# Designing a minibinder against an actinomycete acyl-CoA thioesterase

The target is an acyl-CoA thioesterase from Actinomycetota; the sequence may be one domain of it.

Target sequence: MPAVTAEGAARGASITVRRRVAWNETDAAGHNHFTAVFRWIEEAEHALFRSIGADTSMIARIPRVHIEVDYFDRLYFDELIEVRVGVVKVGNSSCGFDFEVRKADGGRAIGGSYVIVHASGTASGSAPWPERVRSALSLPADASSDVLRVDVHPAVMGDVNRRVPPVTSDI

Starting binder, 65 residues: GHWRITIYFDYEFLDDDDDDDDFYTRVSYIEAENLDGDDDDEDAPEIIEEIAEYFNLRRFRFRRR

Predicted complex (target, then binder):
Amino acid sequence: MPAVTAEGAARGASITVRRRVAWNETDAAGHNHFTAVFRWIEEAEHALFRSIGADTSMIARIPRVHIEVDYFDRLYFDELIEVRVGVVKVGNSSCGFDFEVRKADGGRAIGGSYVIVHASGTASGSAPWPERVRSALSLPADASSDVLRVDVHPAVMGDVNRRVPPVTSDI
Amino acid sequence: GHWRITIYFDYEFLDDDDDDDDFYTRVSYIEAENLDGDDDDEDAPEIIEEIAEYFNLRRFRFRRR
């Protein structure tokens, strides 16, 4: 019988994704488009679901039905950011998240909340979470993902300057 | 400035008579508000249009089968 700790605020699984602001996420002045955050929280959410064992079919059935976002500060091309998405409430067929995007100096650039629904594929629109998924979303656990990680030979891992990111030419 | 954006979605079904049901989400309603008070609310329609276009091009779709 699992012990549920509900001290103060209900807390569940979370993930932090480190990434850089991409070229196609900014305008000519280097400002991020208002829409970039929606891709970033989607990436983080999908990574969170993978971290708890959800497969592609589950991830394809969790549409967002409500989003609230505050934009506090601008972000620029190639800026390193942390995107955090965390579970704040788990319903029978829904899940609420908070999120934030932080700059490398720790400043908060964007923050907000959103709700997803486990889609049933019918006009009613929802189905209960599988019990394993509901339990995993409710369990506090911090995951992380680093889009900038080097996936090459271990000896190359010690030479960060030899990494070949998508935007650099042959060195 | 400090902008606050709120987005609501609903579901739309394409066909109810077949063995395969398709649906997609669509934006139902967007609110945009500048909370700093220095910027004119006249920028809100352009922000709303940008966000609506984004979600229109990325409709979530689910097949039952």

Every structure here, and every statement about which design binds better, comes from computational prediction and not from measurement.

## First strand and C-terminal tail

The first variant, H2K/I5S/R64A, changes three binder positions. H2, just before strand 1, hydrogen-bonds to target D70 and packs on D70 and F72. I5, in strand 1, pairs its backbone with V69 and rests its side chain on Y71. R64, in the C-terminal tail, only grazes G121. The predicted loss is large, and the parent stays. The model no longer places the binder with confidence, so there are no new contacts to compare. Swapping greasy isoleucine for small, polar serine against Y71 may contribute, but the three replacements can't be separated.

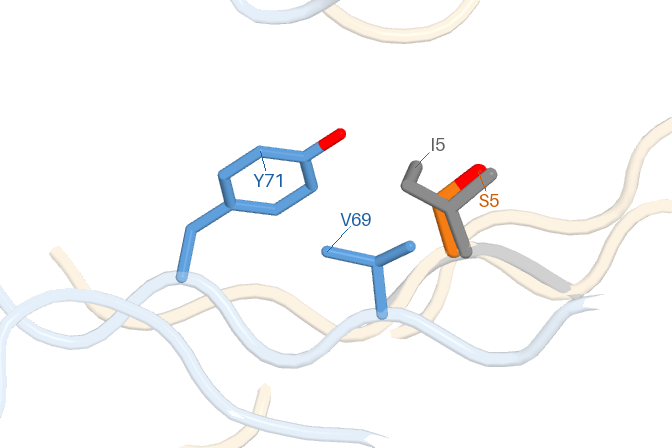
Close-up of I5S with target residues V69 and Y71; the old side chain is gray, the new one orange and the target blue. Dashes in these pictures mark polar contacts in a single prediction; a bond that most other predictions lack is treated as absent in the text.

The next variant is R65Q, also in the tail, where the arginine has no steady target contact. Predicted affinity is essentially unchanged, and the replacement is not kept. Q65 touches nothing either, and only small contact shifts appear elsewhere. A side chain that makes no contact probably has little to lose.

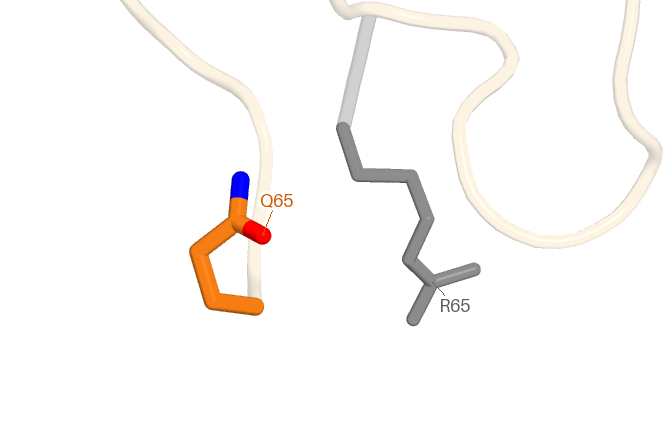
Close-up of R65Q, with the old binder laid onto the new pose; no target residue is close enough to be drawn.

T6V returns to strand 1, where T6 packs on target H66. It scores level with the parent, which stays. V6 leans on E68 instead, while neighbouring R4 loses its salt bridge to that same E68. Valine is about threonine's size but nonpolar, so a charged neighbour probably offers it little.

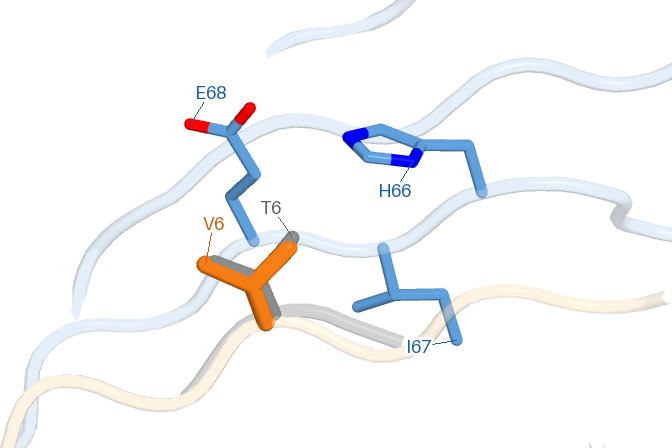
Close-up of T6V with target residues H66, I67 and E68.

I5V trims one carbon from the side chain resting on Y71. The modelled interaction gets stronger, and V5 is carried forward. Its own contacts are unchanged: the backbone pairing with V69 and the packing on Y71. Elsewhere, F13 gains G121 and G125 and F23 gains P63, while T6 loses H66 and F60 loses R61 and P63 of the target. Valine keeps the greasy character in a slightly smaller form, but the contacts don't clearly explain the gain.

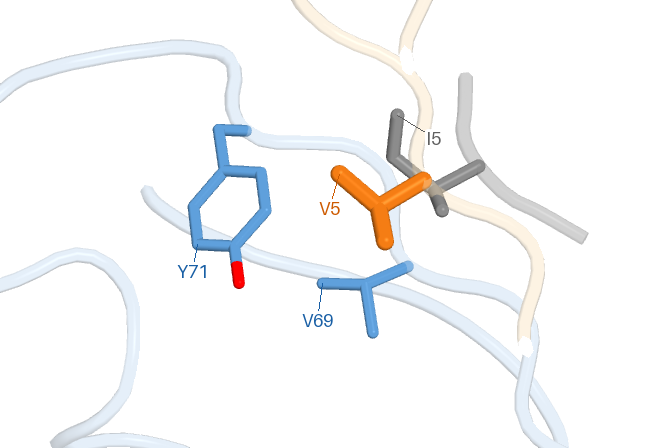
Close-up of I5V with target residues V69 and Y71.

## Helix face and middle of strand 1

I51M sits in the binder's helix, where I51 packs on target F38. The variant scores below the parent and is dropped. M51 actually touches more, reaching F34, F38 and Y71, but I7 in strand 1 loses its packing on I67. Methionine is more flexible than isoleucine, so holding it in place may cost more than the extra contacts return.

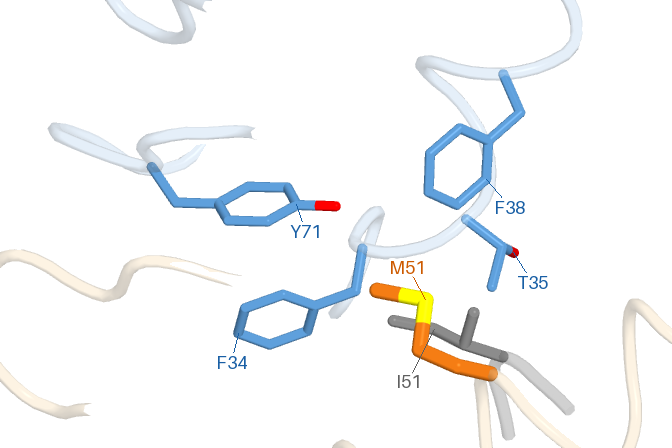
Close-up of I51M with target residues F34, T35, F38 and Y71.

Y11F removes a hydroxyl in strand 1, where Y11 packs on V65 and V117. No real change is predicted, and the parent keeps its tyrosine. F11 packs on P63 and V65. The hydroxyl has no hydrogen bond to the target in the parent, which may be why losing it matters little.

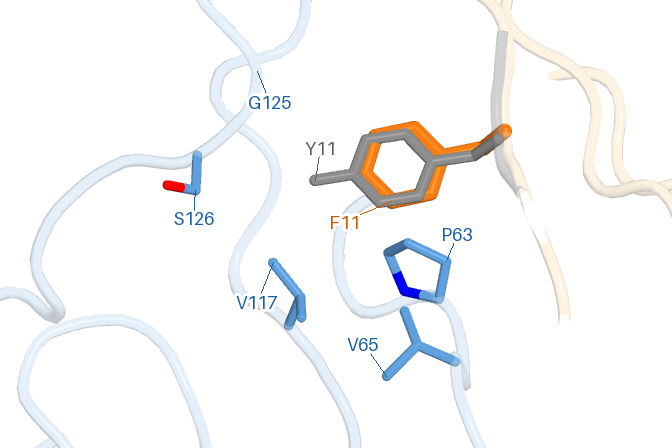
Close-up of Y11F with target residues P63, V65, V117, G125 and S126.

## The loop after the helix

R58 follows the helix and, in this parent, lies close to target R39, a residue of like charge. R58M replaces it with a neutral side chain. The score stays about where it was, and the parent stands. M58 has no steady target contact, and I7 loses I67. Losing the arginine's charge also removes a like-charge neighbour, which may balance the account.

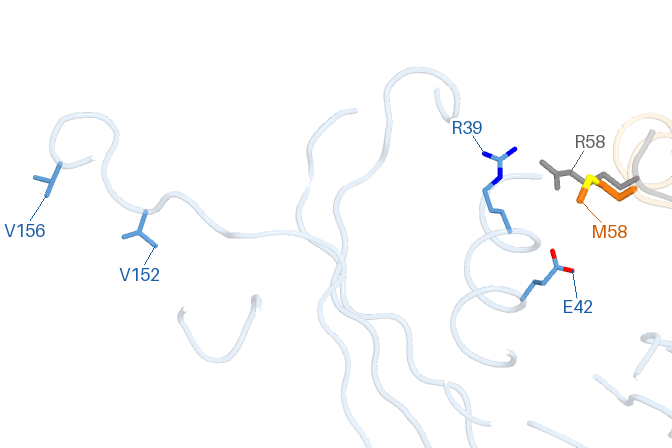
Close-up of R58M with target residues R39, E42, V152 and V156.

R58E reverses the charge at the same place. Here the modelled interaction gets weaker, and the replacement is not kept. E58 finds no steady contact, not even with R39. T6, Y11 and E50 pick up H66, P63 and F34 respectively, but W3 loses F34. Target E42, which R58 pairs with in the starting design, may make this area unfriendly to an acid.

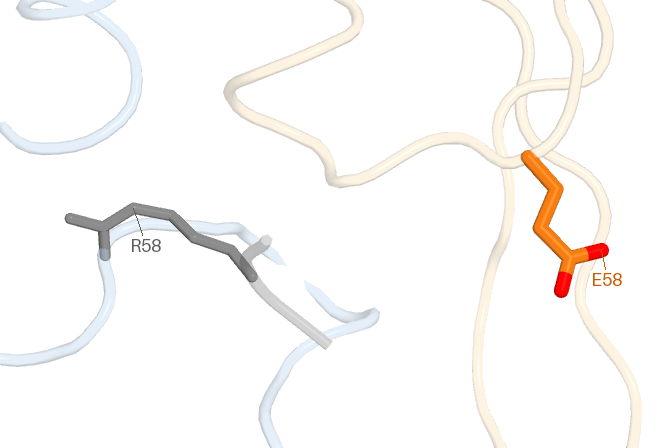
Close-up of R58E, with the old binder laid onto the new pose; no target residue is close enough to be drawn.

## Where the two strands meet the 119–125 loop

Y11F/F13I/F23I changes three aromatic residues together. Y11 packs on V65 and V117; F13, further along strand 1, on G121, T122, A123 and G125; and F23, in strand 2, on R61, P63 and A119. Predicted affinity increases, and all three replacements join V5 in the new parent. F11 now covers P63, V65, V117 and A119. I13 shifts to A119, S120, G121 and T122, and I23 keeps R61 and P63. Smaller aliphatic side chains may suit this loop better than phenylalanine. Y11F alone made no real difference in the earlier parent, so the gain probably needs position 13, position 23 or the combination.

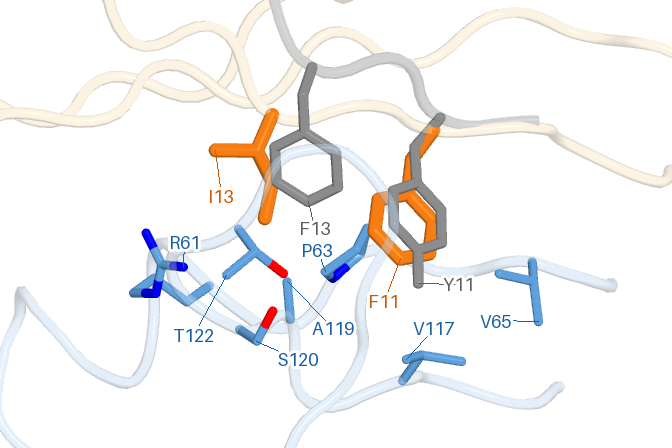
Close-up of F13I and Y11F with target residues R61, P63, V65, V117, A119, S120 and T122.

## Tail, strand 1 and helix revisited

F60Y adds a hydroxyl in the C-terminal loop, where F60 has no steady target contact in this parent. The variant scores below it and is set aside. Y60 makes only a marginal contact with E42, and I13 loses A119. The contacts don't account for the drop.

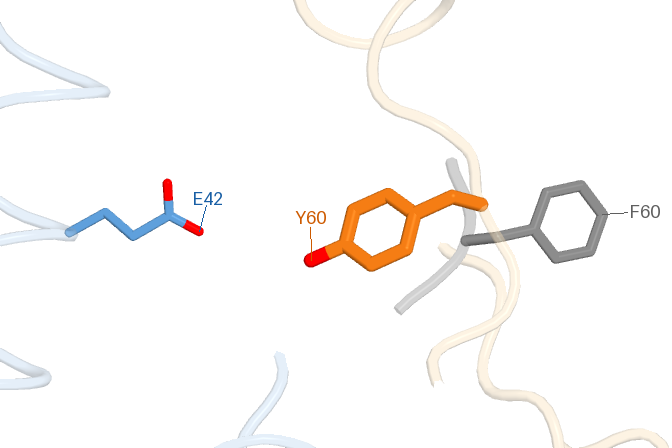
Close-up of F60Y with target residue E42.

W3I/E50Q/R65Q spans three regions. W3 packs on F34 and Y71 and pairs its backbone with Y71; E50, in the helix, hydrogen-bonds to H33 and packs on T35; R65 touches nothing. A predicted loss follows, and the parent stays. I3 keeps only the backbone pairing. Q50 still bonds to H33 but packs on F34 instead of T35, and D21 loses its salt bridge with target R61. Less aromatic surface at position 3 is a plausible cause, though E50Q could share the blame.

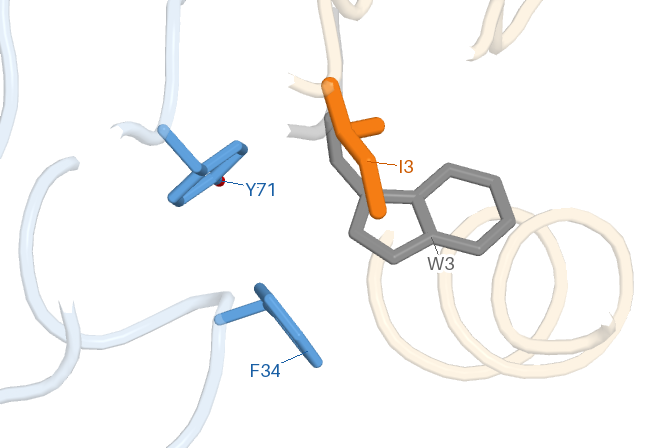
Close-up of W3I with target residues F34 and Y71.

F9I/I47A/F62Q cuts back three hydrophobic side chains. F9, in strand 1, packs on R64, V65 and I67 and pairs its backbone with V65; I47, in the helix, packs on F34; F62, in the tail, lies at the margin of T56 and A60. Predicted affinity decreases sharply, and nothing is kept. I9 retains the backbone pairing and its packing on V65 and I67 but gives up target R64. A47 still meets F34, and Q62 has no steady contact. The combined loss of greasy bulk probably hurts, but the shares can't be assigned.

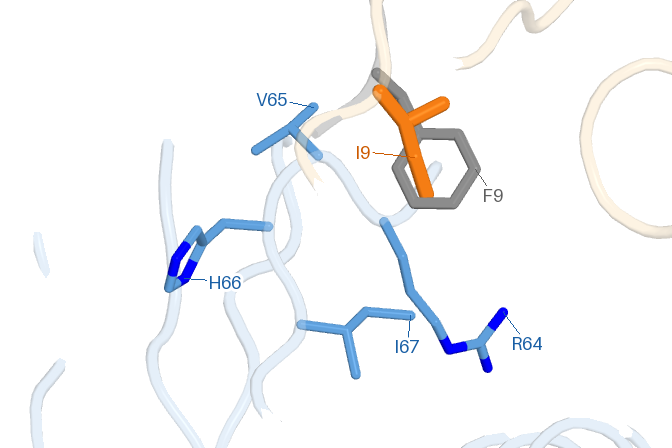
Close-up of F9I with target residues R64, V65, H66 and I67.

D21Y/L35K/Y54F pairs two loop changes with one in the helix. D21 forms a salt bridge with target R61, L35 scarcely reaches D70, and Y54 packs on T35 and F38. The result is weaker than the parent, which remains. Y21 hydrogen-bonds to R61 and also packs on G121, K35 has no steady contact, and F54 packs just as Y54 did. Losing the opposite charge beside R61 may matter, but no single replacement is isolated.

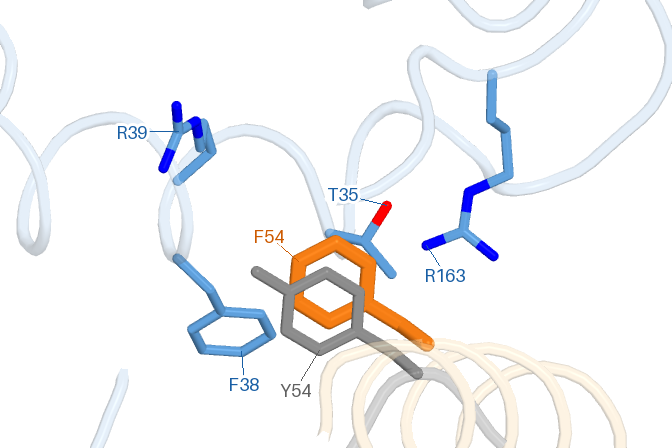
Close-up of Y54F with target residues T35, F38, R39 and R163.

## Outer strand positions and the aromatic anchors

Y8D swaps a large ring in strand 1, packed on H66, for a short acid. The outcome is a near tie, so the parent stays. D8 hydrogen-bonds to H66, while R4 loses both its packing on E68 and its salt bridge to it. A new polar contact may roughly offset what is lost.

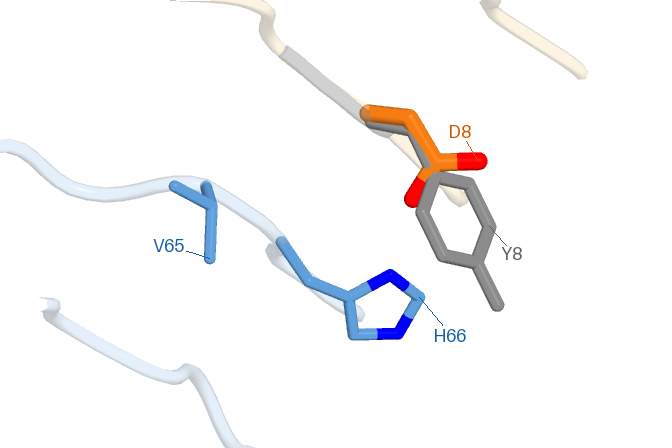
Close-up of Y8D with target residues V65 and H66.

I23W puts a much larger side chain in strand 2, where I23 packs on target R61 and P63. The modelled interaction gets much weaker, and I23 stays. W23 touches the same two residues, but W3 loses F34 and I13 loses A119 and S120. The tryptophan is probably too bulky here and disturbs the packing around it.

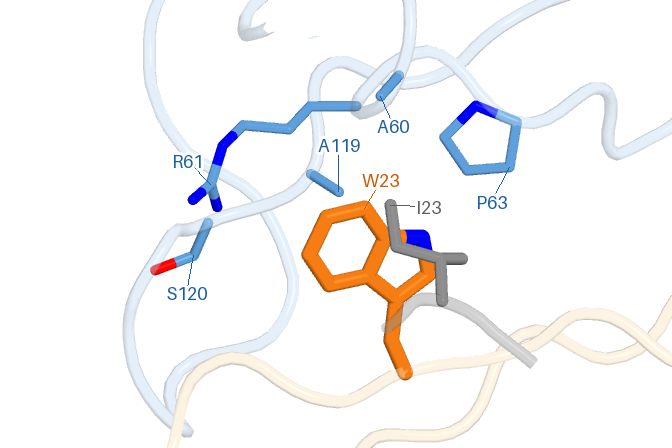
Close-up of I23W with target residues A60, R61, P63, A119 and S120.

F55Y adds a hydroxyl to a helix residue that packs on F38. The variant scores below the parent and is not kept. Y55 still packs on F38, but the whole pose shifts and I51 loses F34. A polar group may sit poorly against this greasy surface.

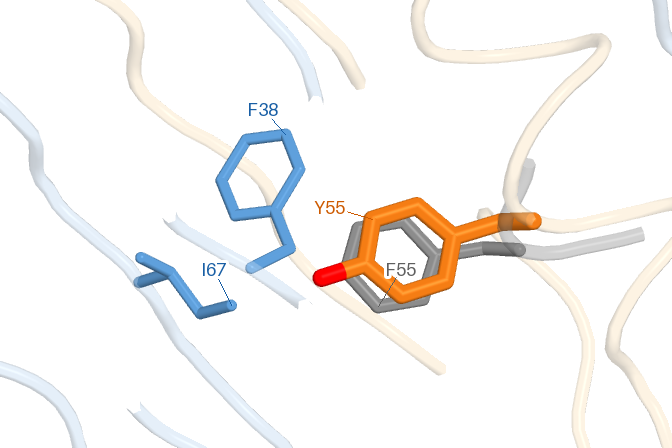
Close-up of F55Y with target residues F38 and I67.

W3I tests the tryptophan by itself, with its packing on F34 and Y71 and its backbone pairing to Y71. It brings a predicted loss, and W3 stays. I3 keeps F34 and the backbone pairing but no longer packs on Y71. The smaller, non-aromatic side chain probably covers too little of the surface. This replacement alone is enough to lower the score, which fits the earlier triple variant.

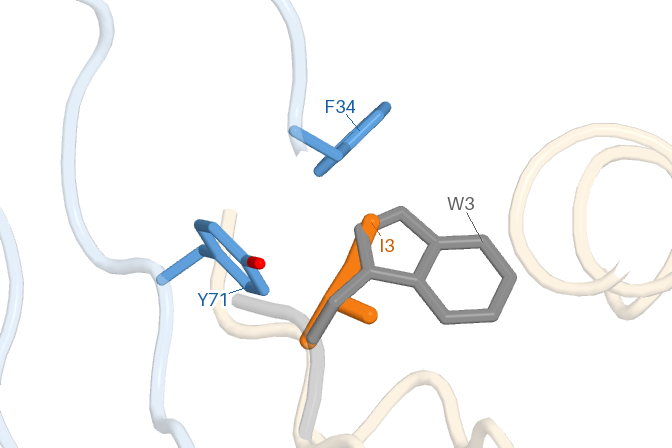
Close-up of W3I with target residues F34 and Y71.

## The best design

The best design carries I5V, Y11F, F13I and F23I, and it scores far above the starting binder. Whether it binds in reality is unknown.

Best design: GHWRVTIYFDFEILDDDDDDDDIYTRVSYIEAENLDGDDDDEDAPEIIEEIAEYFNLRRFRFRRR

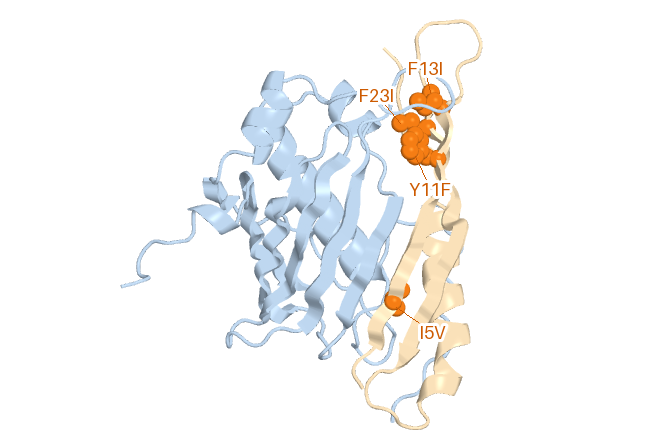
The whole final complex, target pale blue and binder pale orange, with the side chains that differ from the start as orange spheres.

## What this target wants from a binder

The predictions favor a first strand that pairs its backbone with target strand 65–71 and lays hydrophobic side chains along it. Position 3 wants the broad aromatic face of tryptophan against F34 and Y71. Position 5 wants a compact greasy residue, with valine ahead of isoleucine. Phenylalanine at 9 and 11 and isoleucine at 13 and 23 serve the surface from P63 to T122, although the benefit at 11, 13 and 23 was seen only as a set. Tryptophan at 23 is best avoided.

On the helix, the predictions favor isoleucine at 51 and phenylalanine at 55, both facing F38; methionine and tyrosine respectively score lower. Around the rim, charges matching the target look sensible: R4 beside E68 and D70, and D21 beside R61. R4 was never varied, however, and D21 was changed only in company. Position 58 tolerates a neutral side chain but not an acid.

Positions 6, 8 and 65 accept the changes tried singly, so they offer room for other needs. The heaviest predicted losses come from the oversized tryptophan at 23 and from two triple replacements, one of them trimming hydrophobic bulk at 9, 47 and 62 together.